Tuning a minibinder against a J domain-containing protein

The target was a J domain-containing protein from Desulfuromonadia, and the sequence used may represent just one of its domains.

Target sequence: MTWNELEKALAIFSLSGPITLGEIKVRHRALIKKYHPDAAAGGENDRIREVNAAFRVLVDYCREFRFSLTREEFLNQHPEERLRQQFADNVVWGKASE

Starting design, a 66-residue minibinder: SLSRAERVILKSEILMEETREDILADDDFSEGEKKSIIAQFNRNIPSIMQEELARVAAEEAAEAQQ

Modelled complex:
């Protein structure tokens, strides 16, 4: 996969911000509905082929995305758990011993 | 074992089947639209497979030139 392939797919889907795979699937169905031809509209067939090719690129990118699965990244995204662990490590106020 | 081209084709077929299932389950599509969209997907399968094979061949050629 190249950046040019991904950039083209993002442009076809009009995507510019953070998005989930589920939202990409919803957008895909909306584009199919918009460009789906009547029996007589051959030009929309080419556009739907382009949309489907872009969808495959986007799904491949999402399914191969590598998440950082470190404790620090988890706590950065879960501030309540960060705070809970700080209290568990420092139990001066809640118990007679540690 | 599956070649690189065969794996890409299989992934594309699986994604197309998942998409058809999602469309069939989506009440925003009329029954006529569902029928017409699925017929179009079926007509487009050979061209989709040709495009995927061409993409794999281009990637392999680029790797061979490194």
């Amino acid at each position: 996969m190249t950046w040019n392939e991904l950039e083209k797919a993002l442009a076809i889907f009009s995507l510019s911000g953070p998005i989930t795979l589920g939202e990409i699937k919803v957008r895909h169905r909306a584009l199919i509905k918009k460009y789906h031809p009547d029996a007589a509209a051959g030009g929309e067939n080419d556009r739907i082929r382009e949309v489907n090719a872009a969808f495959r690129v986007l799904v491949d990118y999402c399914r191969e995305f590598r998440f950082s699965l470190t404790r620090e990244e988890f706590l950065n995204q879960h501030p309540e758990e960060r705070l809970r662990q700080q209290f568990a490590d420092n139990v001066v106020w809640g118990k007679a011993s540690e | 074992s599956l070649s690189r081209a065969e794996r890409v084709i299989l992934k594309s077929e699986i994604l197309m089947e998942e998409t058809r299932e999602d469309i069939l389950a989506d009440d925003d599509f009329s029954e006529g639209e569902k029928k017409s969209i699925i017929a179009q997907f079926n007509r487009n399968i050979p061209s989709i497979m040709q495009e995927e094979l061409a993409r794999v061949a281009a990637e392999e050629a680029a790797e061979a030139q490194q």

Every structure here, and every gain, loss or neutral effect, was estimated by computation rather than measured.

The binder laid two helices and their connecting loop against a largely helical, positively charged surface. On its first helix, L15 rested on target F55, R56 and V59, E18 paired with target R63, and D22 and I23 met target R29. In the loop, D26, D28 and F29 engaged the region around target R29 and K33. The second helix ran from E33, paired with target K33, to E51 and E52, both paired with target R56.

Each round mutated the running best, initially the starting design. Residues belong to the binder unless marked as the target's.

1. R20->E + S47->E + I48->F changed three peripheral residues: R20 had no steady partner, S47 grazed target R49, and I48 grazed target R56. Predicted binding was much weaker. The model could not place the binder reliably, and no single mutation could be blamed.

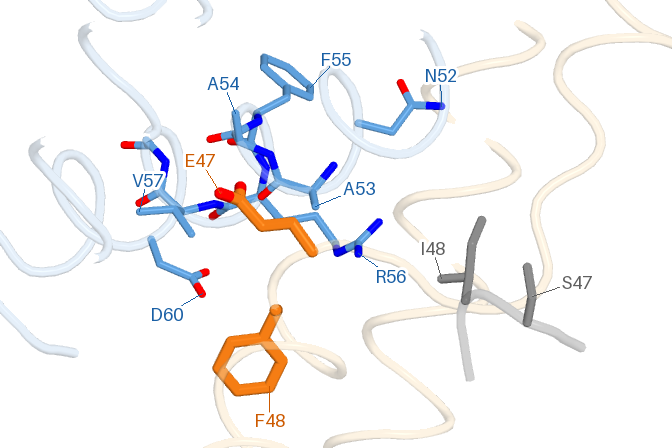
S47->E + I48->F overlaid on the earlier pose near target N52, A53 and R56, with old side chains gray, new ones orange and target residues blue. Here and below, any dashes link polar atoms that lie close in one sampled model; the discussion ignores those that don't recur across predictions.

2. I23->Q put a polar amide where the first helix leaned on target R29. The mutation was computed to be highly unfavorable, leaving no dependable binding arrangement. Glutamine may have been a poorer match for the nonpolar stem of that arginine.

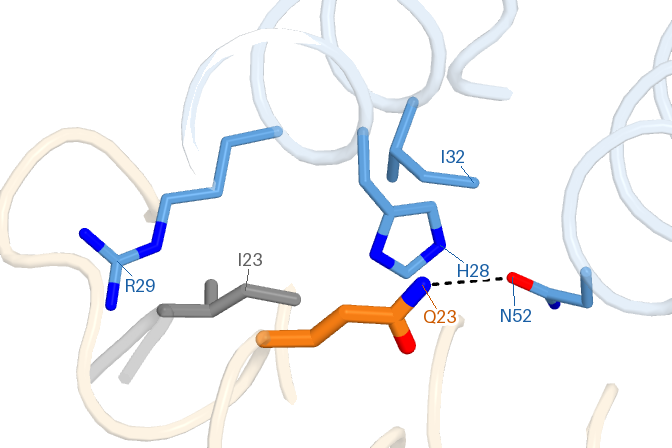
I23->Q beside target H28, R29 and I32.

3. Q40->I + I48->W + E52->Y made the second helix more hydrophobic. Q40 had touched target P37 and hydrogen-bonded to target N45, while I48 brushed target R56 and E52 formed a salt bridge with it. The variant was far less likely to bind, by the model, and its position was uncertain. Lost polar pairings or added bulk could have been responsible.

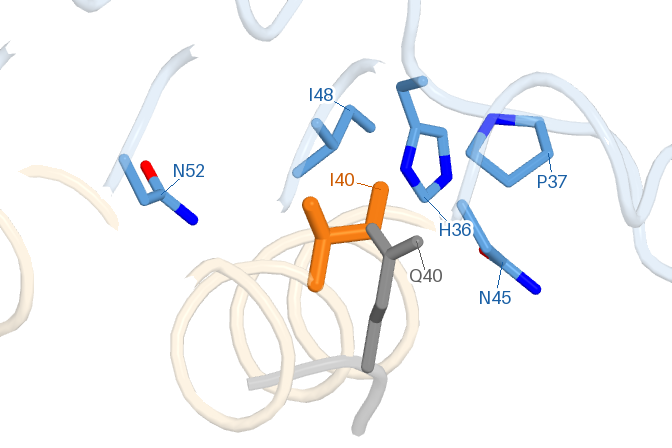
Q40->I overlaid on the earlier pose near target H36, P37 and N45.

4. E51->D shortened a second-helix acid that paired with target R56. Predicted binding was about the same, and the mutation was not kept. D51 paired with target R49 instead, and D28 gained a salt bridge to target K33. Swapping one arginine partner for another apparently cost little.

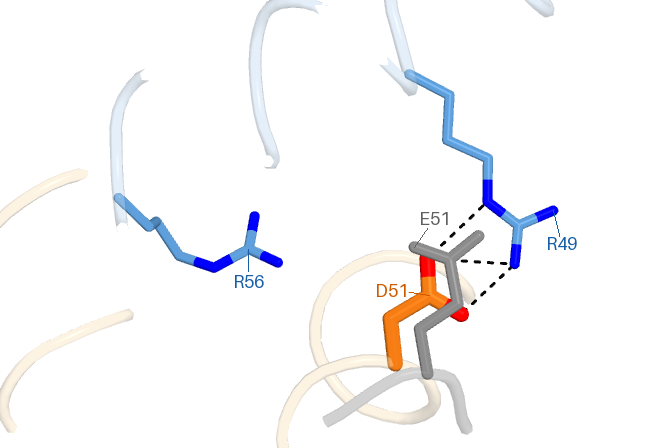
E51->D with target R49 and R56.

5. K11->R + N44->D + I48->F altered residues that only skimmed target E64, R49 and R56, respectively. The combination was computed to be roughly neutral, so the running best stayed. R11 formed a salt bridge with target E64 and F48 lay against target N52 and R56, while D44 found no steady partner. These gains may have been offset by lost contacts from D26, Q40 and E51.

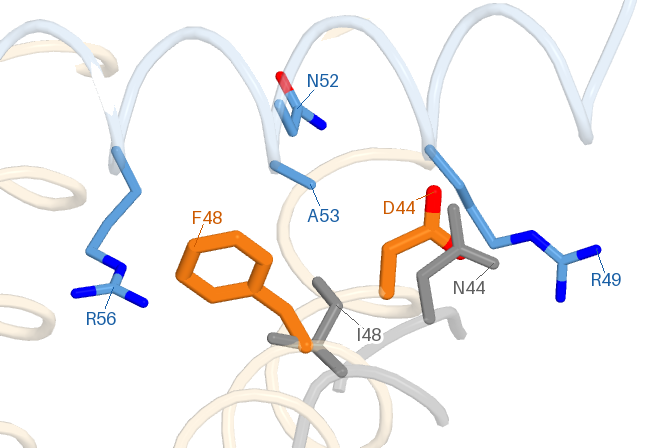
N44->D + I48->F near target R49, N52 and R56.

6. E33->D + E51->Q + E59->N shortened one second-helix acid and neutralized two. E33 and E51 had paired with target K33 and R56, while E59 hardly reached target M1. This was predicted to weaken binding greatly, and no clear complex emerged. Less reach and less negative charge plausibly suited this basic surface poorly.

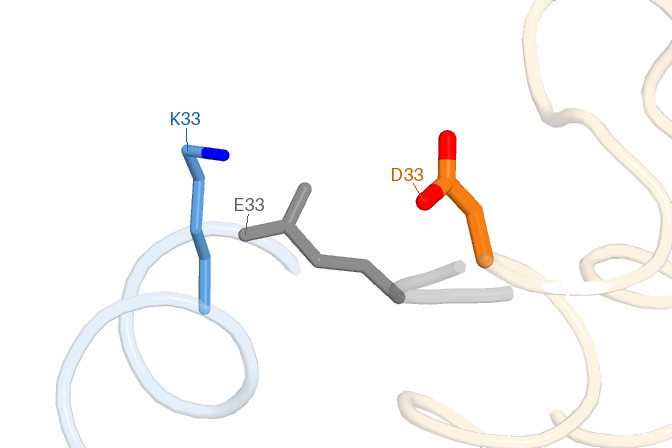
E33->D overlaid on the earlier pose beside target K33.

7. I37->M replaced a branched second-helix residue nestled against target I32 and H36. Predicted binding was far weaker, without a settled placement. Although also hydrophobic, the longer, more flexible methionine may not have reproduced isoleucine's fit.

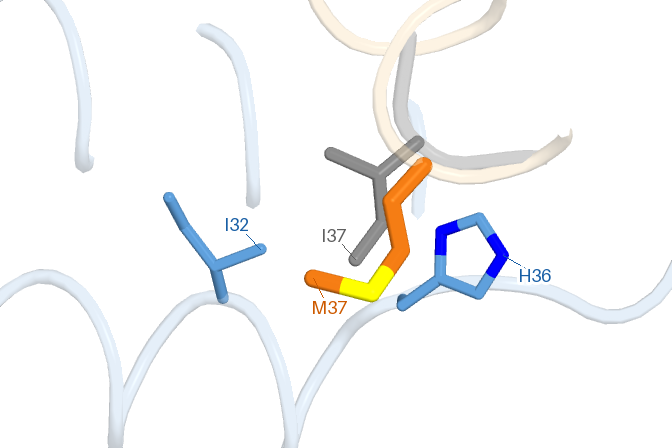
I37->M overlaid on the earlier pose near target I32 and H36.

8. L15->I moved the branch point of the side chain resting on target F55, R56 and V59. This was computed to be strongly unfavorable, and the binder no longer docked convincingly. Because the two residues are the same size, shape probably mattered at this patch.

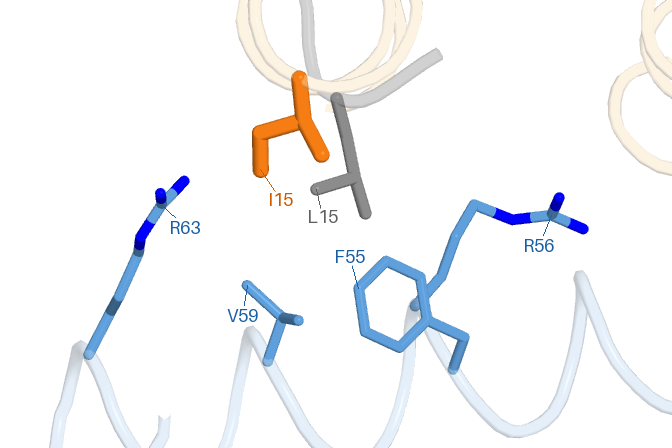
L15->I overlaid on the earlier pose near target F55, R56 and V59.

9. L15->F + T19->I + Q40->S enlarged that same leucine, replaced a threonine lightly touching target H28 and F55, and shortened the glutamine that reached target P37 and N45. The variant was less likely to bind, by the model. Its geometry was too uncertain for contacts to explain why.

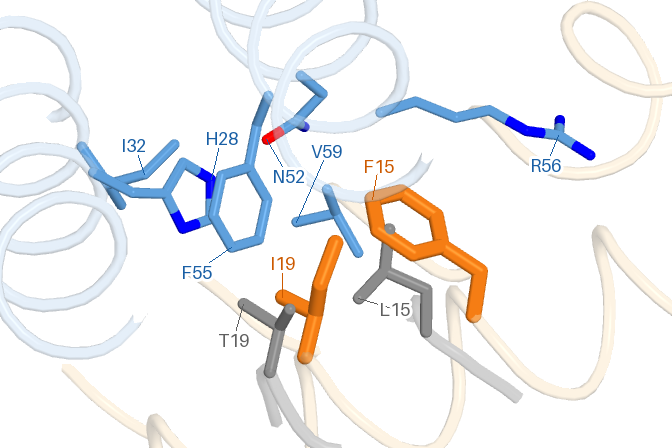
L15->F + T19->I near target H28, F55, R56 and V59.

10. I48->Y introduced an aromatic ring where isoleucine had just reached target R56. It was predicted to weaken binding sharply, with no reliable pose. The ring may have been hard to accommodate, although phenylalanine had been tolerated alongside other mutations in round 5.

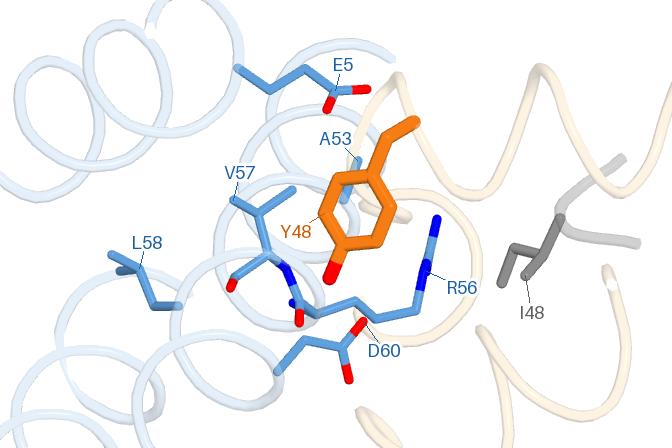
I48->Y overlaid on the earlier pose near target A53, R56 and V57.

11. S12->I enlarged a first-helix residue that had no lasting contact with the target. Predicted binding was much weaker, and the complex was poorly defined. The contacts offered no explanation.

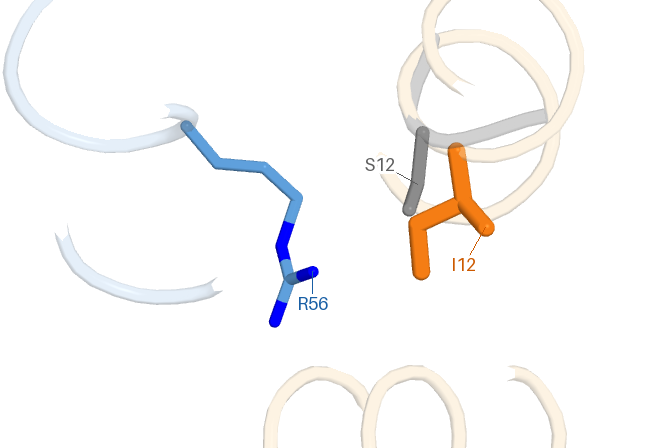
S12->I overlaid on the earlier pose near target R56.

12. K11->R + E21->R + N44->D involved both helices. K11 had grazed target E64, E21 had no steady partner, and N44 had grazed target R49. The combination was computed to be favorable and became the running best. D44 now lay against target R49 and formed a salt bridge with it, R11 only brushed target R63 and E64, and R21 stayed unengaged. E18 lost its pairing with target R63, and Q40 its hydrogen bond to target N45. The new salt bridge may have helped, but no mutation was tested alone.

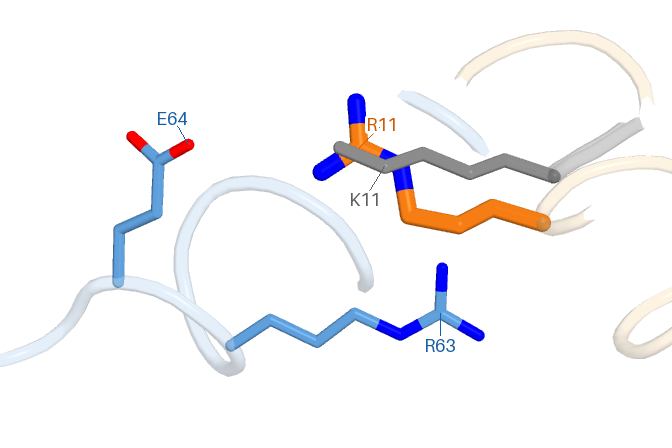
K11->R beside target R63 and E64.

13. D22->W + D28->W + G32->R placed large residues in and around the loop. D22 had paired with target R29, D28 had made a backbone hydrogen bond to target K33, and G32 had skimmed target D38. The variant was far less likely to bind, by the model, which found no convincing placement. Crowding and the loss of acids near basic target residues were both plausible causes.

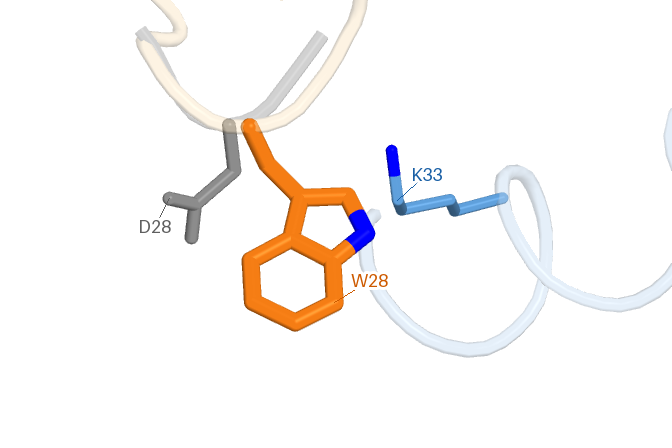
D28->W overlaid on the earlier pose beside target K33.

14. I48->F, this time alone, replaced an isoleucine that sat against target R56 in the running best. Predicted binding was weaker. F48 spread across target N52, A53 and R56, and R11 paired with target D60, but E51 lost its bridge to target R56 while the binder's R55 approached that like charge. The broader contact may have come at an electrostatic cost.

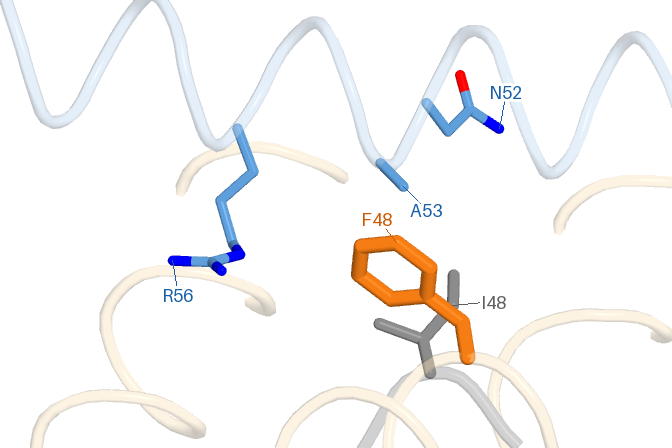
I48->F near target N52, A53 and R56.

15. S47->E added an acid at a second-helix position that now lacked a steady partner. It was predicted to strengthen binding greatly and was carried forward. E47 formed a salt bridge with target R49, E18 regained target R63, and Q40 touched target I48 and hydrogen-bonded to the backbone of target N45. In exchange, I23 left target R29, and D44 and E51 lost their bridges to target R49 and R56. Glutamate's reach probably let it engage the arginine while both helices settled better. The same mutation had been part of round 1, showing how a combination can conceal a useful change.

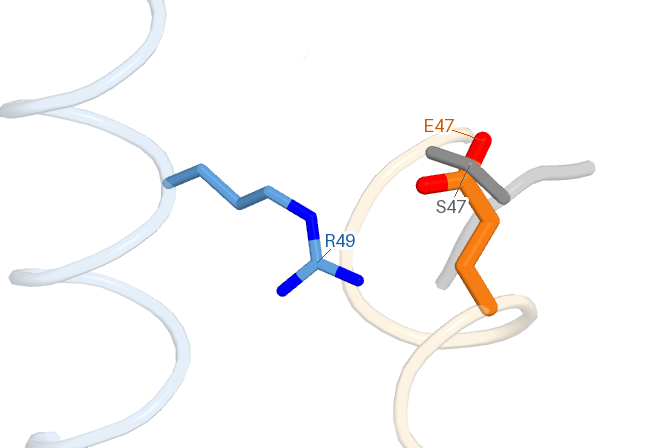
S47->E beside target R49.

16. D22->E + D28->R + E52->Q altered three acids. D22 had paired with target K25 and R29, D28 had a backbone hydrogen bond to target K33, and E52 had paired with target R56. The set was computed to be very unfavorable, yielding no trustworthy arrangement. Reversing one charge and removing another likely worsened the match to the target, though their separate effects were unresolved.

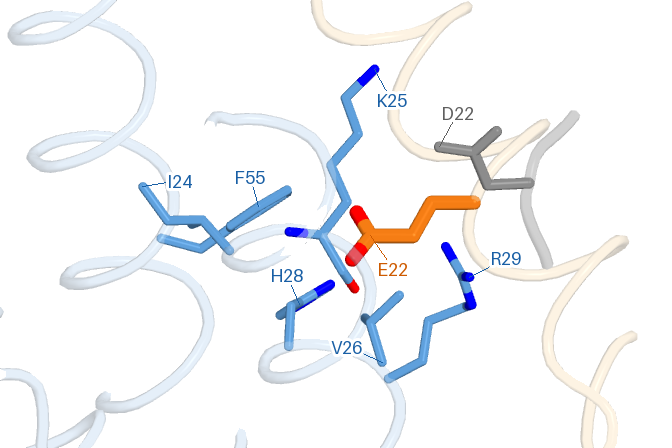
D22->E overlaid on the earlier pose near target K25 and R29.

17. I14->M + T19->V + D28->N made changes of similar size to the originals. I14 had brushed target R63, T19 had brushed target H28 and F55, and D28 had its backbone bond to target K33. Predicted binding was far weaker. N28 kept that bond and V19 settled against target H28 and F55, but M14 had no steady contact. R11 and E18 lost their bridges to target E64 and R63, and R11 moved against target R63. This poorer charge arrangement may have outweighed the added packing.

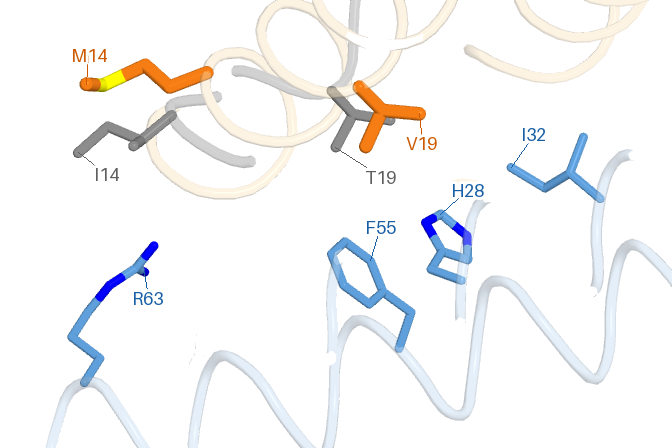
I14->M + T19->V near target H28, F55 and R63.

The best design overall came from round 15 and carried K11->R + E21->R + N44->D + S47->E. Its predicted binding was far stronger than that of the starting design, and its interface was modelled with confidence.

Final sequence: SLSRAERVILRSEILMEETRRDILADDDFSEGEKKSIIAQFNRDIPEIMQEELARVAAEEAAEAQQ

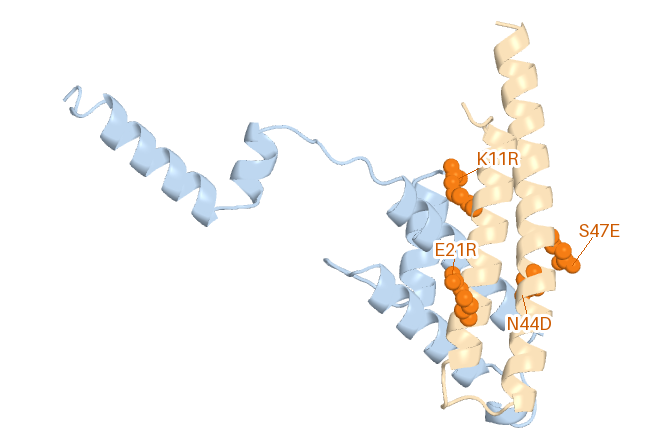
The final complex, with the target pale blue, the binder pale orange and the side chains that differ from the start as orange spheres.

The predictions favored a binder that met this target's basic residues with acids: E18 for target K25 and R63, D22 and D26 for target R29, E33 for target K33, E47 and E51 for target R49, and E52 for target R56. Glutamate at position 47 was the only gain isolated by a single mutation. R11 supplied a positive partner for target E64, while S36, Q40 and D44 hydrogen-bonded to target H36, N45 and N52.

Among these polar contacts, the model favored hydrophobic side chains of particular shapes, notably leucine at 15 against target F55, R56 and V59, and isoleucine at 37 against target I32 and H36. F29, F41, I45 and I48 completed the packing. The predictions argued against reshaping L15 or I37, placing glutamine at 23 or isoleucine at 12, adding an aromatic ring at 48, and combinations that stripped acids from the binding face.